# Side-chain changes in a minibinder against a DUF5055 domain-containing protein

The site on this DUF5055 domain-containing protein posed a mixed chemical problem. Its helices displayed aliphatic side chains among aspartates and glutamates, so a partner had to cover nonpolar surface while leaving nearby carboxylates paired or exposed to water. All structures and binding effects described here were predicted by computation, not measured.

Target sequence: MAKTLTIKDPVSGENYTLEYTRKSVEIMEKQGFIADDVDRKPMTMLPALFAGAFLAHHRWVKKDVIDRIYARLPRKDELLPKLVEMYNEPILSLMDEPEQNGDDEGNMDWTANW

Starting 73-residue minibinder: GDSPAEIARKAAMIDRHVELLRRLREELRARGSITAEAGRRLLRTAFKILAAIGRAVGLTEAQIEEVRRRAEQ

Predicted starting complex, target first:
Amino acid sequence: MAKTLTIKDPVSGENYTLEYTRKSVEIMEKQGFIADDVDRKPMTMLPALFAGAFLAHHRWVKKDVIDRIYARLPRKDELLPKLVEMYNEPILSLMDEPEQNGDDEGNMDWTANW
Amino acid sequence: GDSPAEIARKAAMIDRHVELLRRLREELRARGSITAEAGRRLLRTAFKILAAIGRAVGLTEAQIEEVRRRAEQ
Repeated sequence: MAKTLTIKDPVSGENYTLEYTRKSVEIMEKQGFIADDVDRKPMTMLPALFAGAFLAHHRWVKKDVIDRIYARLPRKDELLPKLVEMYNEPILSLMDEPEQNGDDEGNMDWTANW
Repeated sequence: GDSPAEIARKAAMIDRHVELLRRLREELRARGSITAEAGRRLLRTAFKILAAIGRAVGLTEAQIEEVRRRAEQ
């Protein structure tokens, strides 16, 4: 199931729902995020990880606003590991087997011809 | 010099990183369709991110290695 995190801004009343989806991770990669490079480029990749969590539900929020949100958040040492756990979810889901259901579409199969 | 509170905070962070990697390993095992090589890559990548986070908050390289070692147990 999707793993999400909510940020509540007590001043503006805004709620931000952070989530990584297959589509948002695709966008992050096209924008230059490389998870395997984070140890070499933490100043680039850690902010990109945080900003990427906004893409699924808050794609219009500008980067400078996201940076200010990050600066106002406490316990970043607890927050960032949770983002790592969330980030892995859509990647793991790429290998999921289809759900078994008897609705209008049965599952497909495939065969190699060599 | 770390204060006792900072020592405790770092110890808790190490425990959380170990637990995260162990949970990821269990999720990978539960998904038998993922090859062992793909699983090892995902674990390595998660560890690299956690290591960068640890360095940013002052964990030593020995503490980061402790996370890796304990997560593999």

The binder met the site with its first two helices and the loop between them. Each trial mutated the incumbent, meaning the best design so far, and was compared with it.

## Trial 1: p.Val57Phe

In binder helix 2, Val57 only grazed target Asp77. Replacing it with phenylalanine gave a far better predicted binder, which became the incumbent. The ring lay against target Lys76 and Asp77, and binder Ala52 gained contact with target Asp39. The larger side chain probably bridged a gap to the carbon portions of these charged residues.

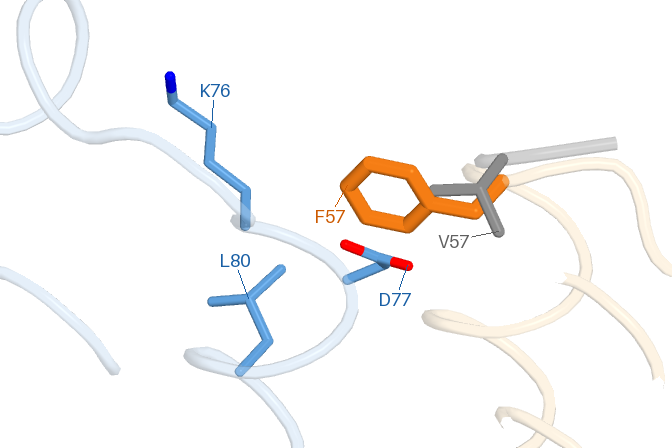
Close-up of p.Val57Phe, with the old side chain gray, the new one orange, and target Lys76, Asp77 and Leu80 blue. In every panel, a dashed line is a polar contact in that particular model; only those that persist from model to model count as bonds in the text.

## Trial 2: p.Leu20Phe and p.Ser33Glu

Binder Leu20, in helix 1, rested on target Pro81, Val84 and Glu85, while binder Ser33, in the loop, hydrogen-bonded to the backbone of target Met95. The pair was expected to hurt and was dropped. Phe20 lost target Pro81, Glu33 touched Met95 without the hydrogen bond, and other helix 1 contacts disappeared. Either crowding by the ring or the missing bond could have been responsible.

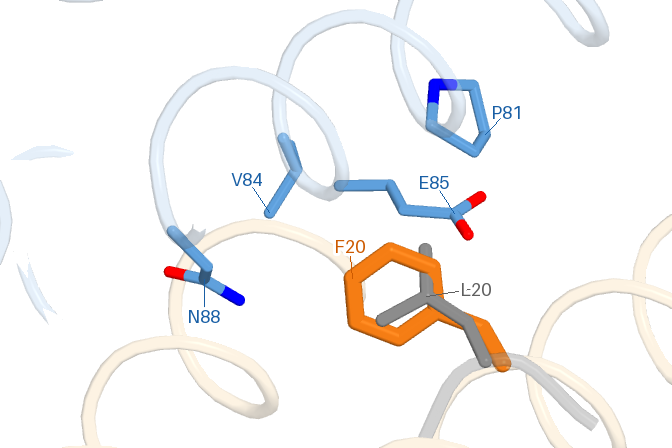
The p.Leu20Phe mutation beside target Pro81, Val84, Glu85 and Asn88.

## Trial 3: p.Arg16His and p.Ile34Phe

Arg16 of binder helix 1 formed a salt bridge with target Asp77 and touched Glu78; the binder's loop residue Ile34 leaned on target Met95. The mutations were predicted to be harmless but no advance, so the incumbent stayed. His16 moved to target Pro81, and Phe34 kept Met95. The salt bridge appeared dispensable, at least in this combination.

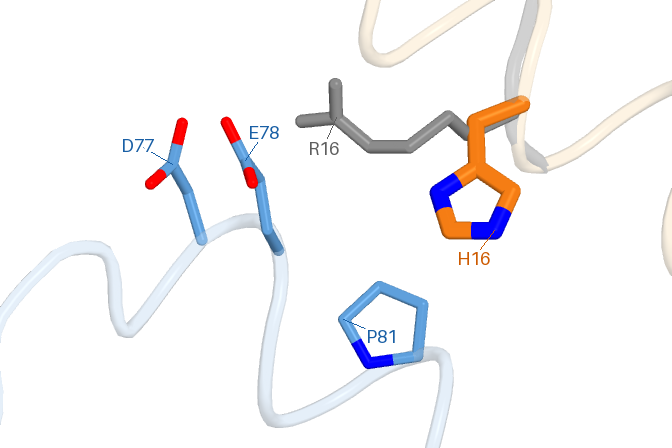
The p.Arg16His mutation with target Asp77, Glu78 and Pro81.

## Trial 4: p.Arg16Lys and p.Arg31Asp

Both arginines belonged to binder helix 1. Arg16 paired with target Asp77, while Arg31 paired with target Asp96, covered Leu92 and hydrogen-bonded to its backbone. The predicted effect was strongly negative, and the variant was discarded. It could not be placed reliably on the target, leaving its contacts unknown. Since lysine preserved the charge, repulsion between Asp31 and the target's acids was the likelier cause.

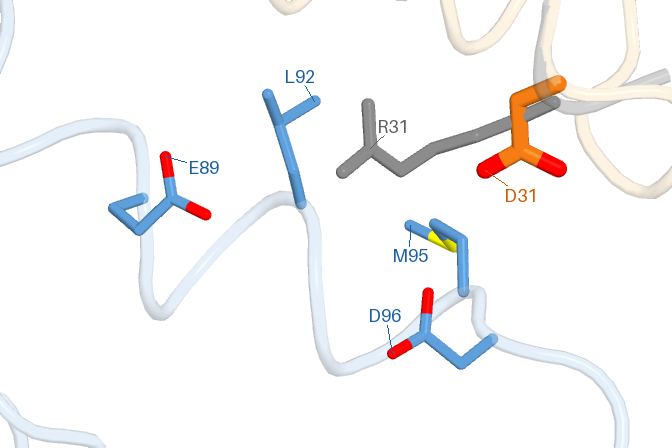
The p.Arg31Asp mutation with target Glu89, Leu92, Met95 and Asp96.

## Trial 5: p.Leu20Ala and p.Phe57Leu

Two binder side chains were made smaller: Leu20, over target Pro81, Val84 and Glu85, and Phe57, against target Lys76 and Asp77. The result was a much poorer predicted binder and was not kept. Ala20 retained only Glu85 and Leu57 only Asp77, while the binder loop let go of target Met95. Thinner packing on both helices plausibly contributed.

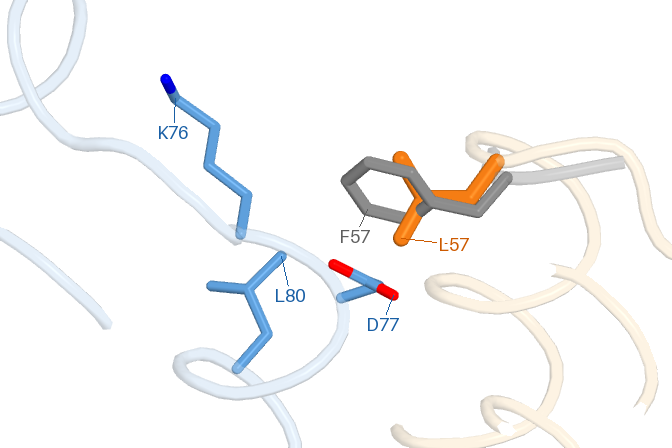
Close-up of p.Phe57Leu near target Lys76, Asp77 and Leu80.

## Trial 6: p.His17Tyr and p.Ala56Met

His17 in binder helix 1 touched target Pro81, and Ala56 in helix 2 had no stable partner. Together the mutations were expected to help, and both entered the incumbent. Tyr17 stayed on Pro81, whereas Met56 reached target Leu46. Binder Ile53 also met that leucine, and binder Leu28 met target Met95. Wider nonpolar coverage was a likely reason, although neither mutation was tested alone.

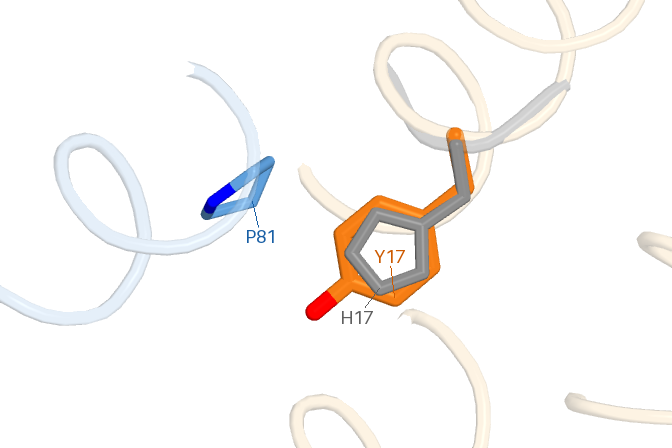
The p.His17Tyr mutation beside target Pro81.

## Trial 7: p.Gln63Glu

Gln63, in binder helix 3, made no lasting contact with the target. The predicted effect of glutamate was neutral, and the incumbent was retained. Glu63 likewise found no partner, which probably explained the tolerance. Contacts from binder Leu28 to target Met95 and binder Leu42 to target Leu92 lapsed without evident cost.

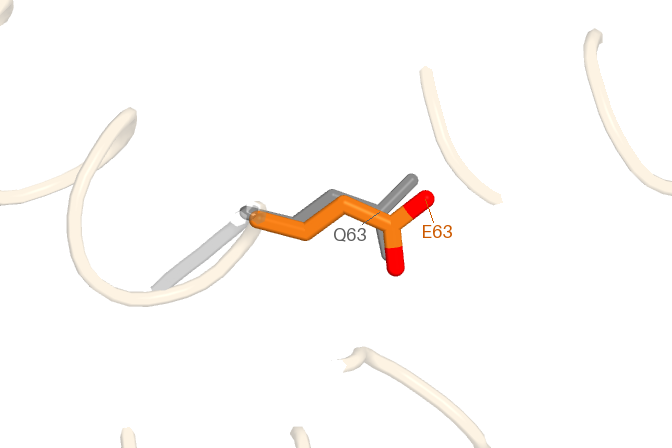
The p.Gln63Glu mutation, with no target residue near enough to draw.

## Trial 8: p.Ala38Gln and p.Leu42Ile

In binder helix 2, Ala38 lacked a consistent contact and Leu42 sat against target Ile91 and Leu92. Predicted binding hardly changed, and neither mutation was adopted. Gln38 brushed target Met95, and Ile42 only skimmed target Asn88, Leu92 and Met95. Binder Met56 lost target Leu46, among other losses. The contacts did not explain why this looser packing was tolerated.

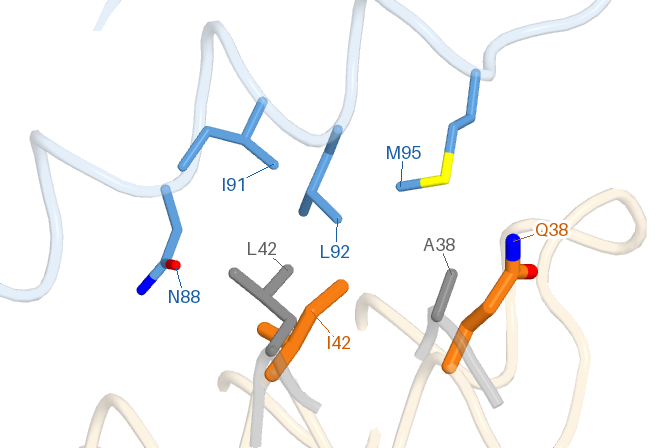
Close-up of p.Leu42Ile and p.Ala38Gln with target Asn88, Ile91, Leu92 and Met95.

## Trial 9: p.Tyr17His and p.Leu20Val

Binder Tyr17 and Leu20 shared target Pro81, with Leu20 also touching Glu85. Restoring histidine and introducing valine made a better predicted binder, the new incumbent. Both positions kept their partners, while binder Ile53 lost target Leu46 and Pro81, so the contacts offered no clear explanation. Valine may have fitted the space more comfortably. Tyrosine was evidently unnecessary in this background.

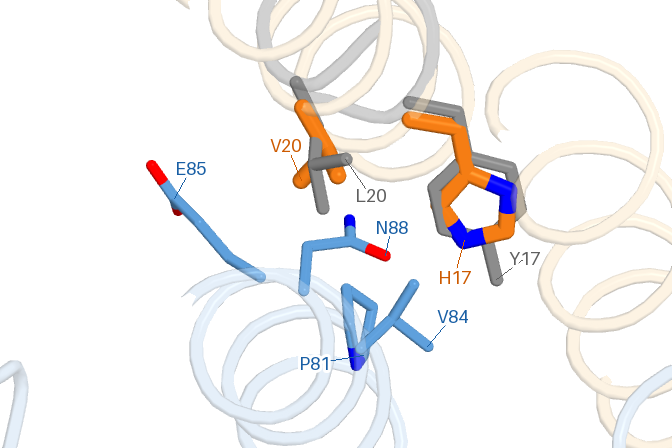
Close-up of p.Leu20Val and p.Tyr17His with target Pro81, Val84, Glu85 and Asn88.

## Trial 10: p.Met13Glu and p.Glu27Pro

Along binder helix 1, Met13 lightly touched target Asp77, and Glu27 lay on target Leu92 near the like-charged Glu89. The combination was predicted to be very harmful and was rejected. Neither new residue held a contact. Binder Arg16 lost its salt bridge while binder Arg9, Lys10 and Ile14 engaged the target, suggesting a shifted helix. Proline, which lacks a backbone amide hydrogen, may have distorted it, and Glu13 added charge near target acids.

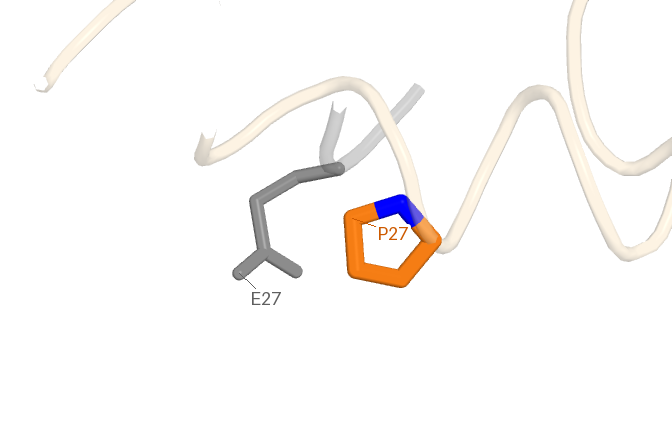
The p.Glu27Pro mutation, with the old binder laid onto the new pose and no target residue near enough to draw.

## Trial 11: p.Ile34Val

The binder's loop residue Ile34 had no persistent target contact in this incumbent. Valine was expected neither to help nor to hurt and was not carried forward. Val34 touched target Met95, and binder Arg31 gained a salt bridge to target Glu89, but contacts with target Leu92 thinned. Gains and losses may have cancelled.

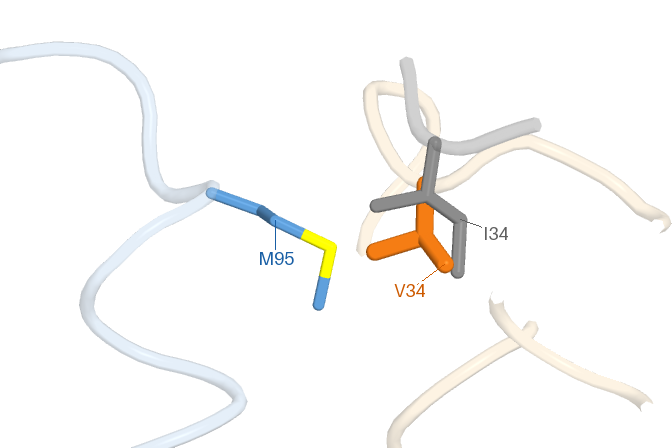
The p.Ile34Val mutation beside target Met95.

## Trial 12: p.Ile34Leu and p.Leu42Phe

Binder Ile34 was unengaged, whereas binder Leu42 covered target Ile91 and Leu92. This variant was a poorer predicted binder, so the incumbent stood. Leu34 remained unengaged and Phe42 kept the same partners, leaving the decline unexplained by contacts. A rigid ring may have suited that space less well than leucine.

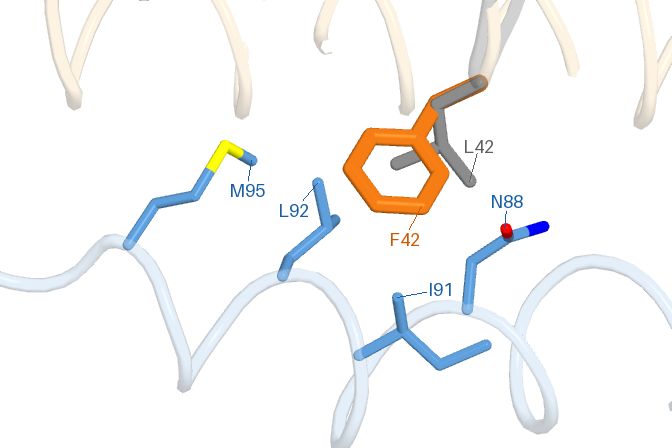
Close-up of p.Leu42Phe with target Asn88, Ile91, Leu92 and Met95.

## Trial 13: p.Met13Tyr and p.Lys48Arg

Binder Met13 grazed target Asp77. Lys48, in binder helix 2, hydrogen-bonded to the backbone of target Asp36 and touched Asp39. The mutations were expected to hurt substantially and were set aside. Yet Tyr13 settled against Asp77, and Arg48 added a salt bridge with Asp39 to lysine's interactions. These contacts did not account for the loss.

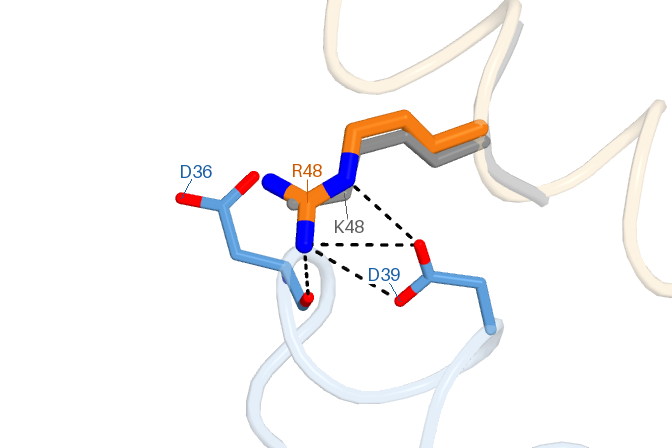
The p.Lys48Arg mutation with target Asp36 and Asp39.

## Trial 14: p.Arg16Val and p.Ile53Tyr

Binder Arg16 engaged target Asp77 and Glu78, and Ile53 of binder helix 2 rested on target Leu80. The predicted effect was negative, and the incumbent remained. Val16 touched target Pro81 instead, while Tyr53 spread over target Leu46, Leu49, Leu80 and Val84. Burying a hydroxyl among nonpolar groups may have been costly. The lost salt bridge was a less persuasive explanation, given trial 3.

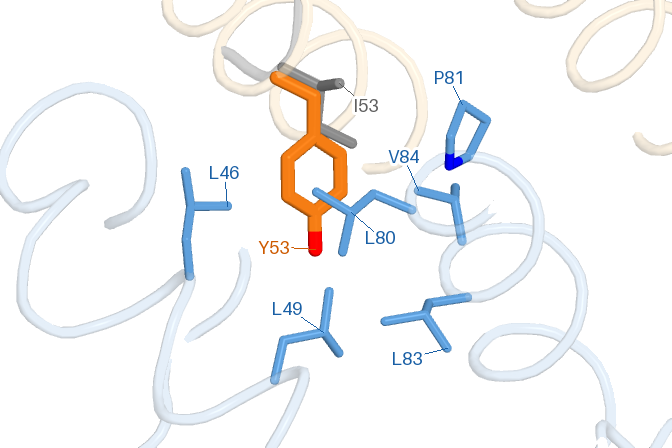
Close-up of p.Ile53Tyr with target Leu46, Leu49, Leu80, Pro81, Leu83 and Val84.

## Trial 15: p.Ile49Phe

Ile49 in binder helix 2 contacted target Val38 and Val84. Phenylalanine was predicted to be harmless, without benefit, and was not adopted. The ring kept both valines and also reached target Phe33, Ala35, Met45, Leu46 and Leu49. Losses elsewhere may have offset this: binder Leu42 left target Leu92, and binder Ala52 left target Val38.

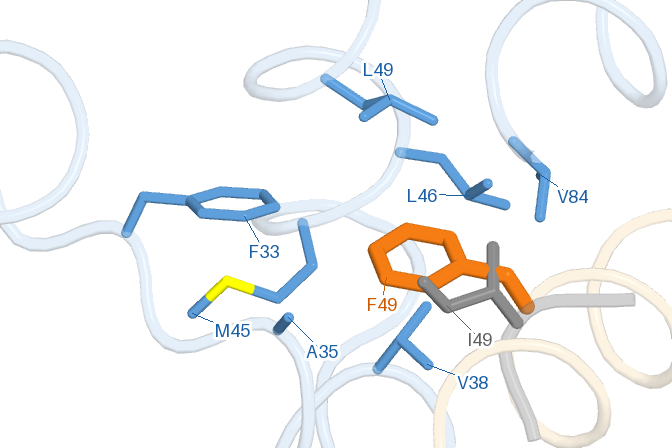
The p.Ile49Phe mutation among target Phe33, Ala35, Val38, Met45, Leu46, Leu49 and Val84.

## Trial 16: p.Arg31Phe and p.Phe57Met

Binder Arg31 bonded to target Asp96 and the Leu92 backbone, while binder Phe57 covered target Lys76, Asp77 and Leu80. Changing both was predicted to be harmful, and neither was kept. Phe31 touched Leu92 and Asp96 without the polar bonds, and Met57 lost Leu80. Either loss could have mattered, consistent with trials 4 and 5.

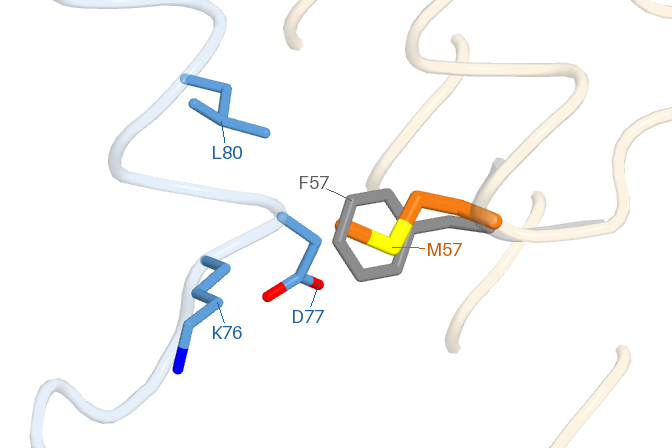
Close-up of p.Phe57Met with target Lys76, Asp77 and Leu80.

## The resulting design

The best design was the incumbent from trial 9, a far better predicted binder than the start, with a confidently modelled interface. It carried p.Leu20Val, p.Ala56Met and p.Val57Phe.

Final sequence: GDSPAEIARKAAMIDRHVEVLRRLREELRARGSITAEAGRRLLRTAFKILAAIGRMFGLTEAQIEEVRRRAEQ

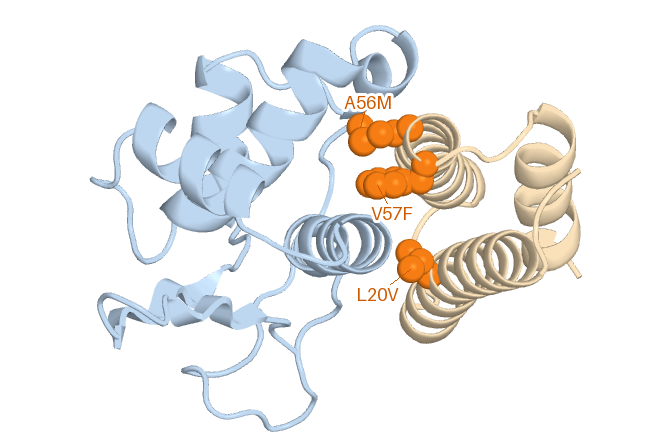
The whole final complex, with the target pale blue, the binder pale orange, and side chains that differ from the start as orange spheres.

## What the predictions favored for this target

The clearest preference was for phenylalanine at binder position 57, against target Lys76, Asp77 and Leu80; it was the only gain isolated by a single mutation. Elsewhere on helix 2, the favored design placed nonpolar Leu42 on target Ile91 and Leu92, Ile49 and Leu50 around target Val84, Ile53 on target Leu80, and Met56 on target Leu46. On helix 1, it put a compact valine at position 20 over target Pro81, with binder Leu24 and Leu28 on target Leu92.

Around this core, binder arginines 16, 23, 31 and 41 paired with target Asp77, Glu85, Asp96 and Asp36, respectively. Arg31 looked worth preserving, whereas Arg16 was replaceable in one combination.

The predictions disfavored variants with proline in helix 1, acids at binder positions 13 or 31, alanine at 20, smaller side chains at 57, arginine at 48, or aromatic rings at 13, 20, 31, 42 or 53. Each warning came from paired mutations, so individual blame remained uncertain. Overall, they favored well-fitted nonpolar side chains bordered by positive charge, and additional contacts alone did not ensure better predicted binding.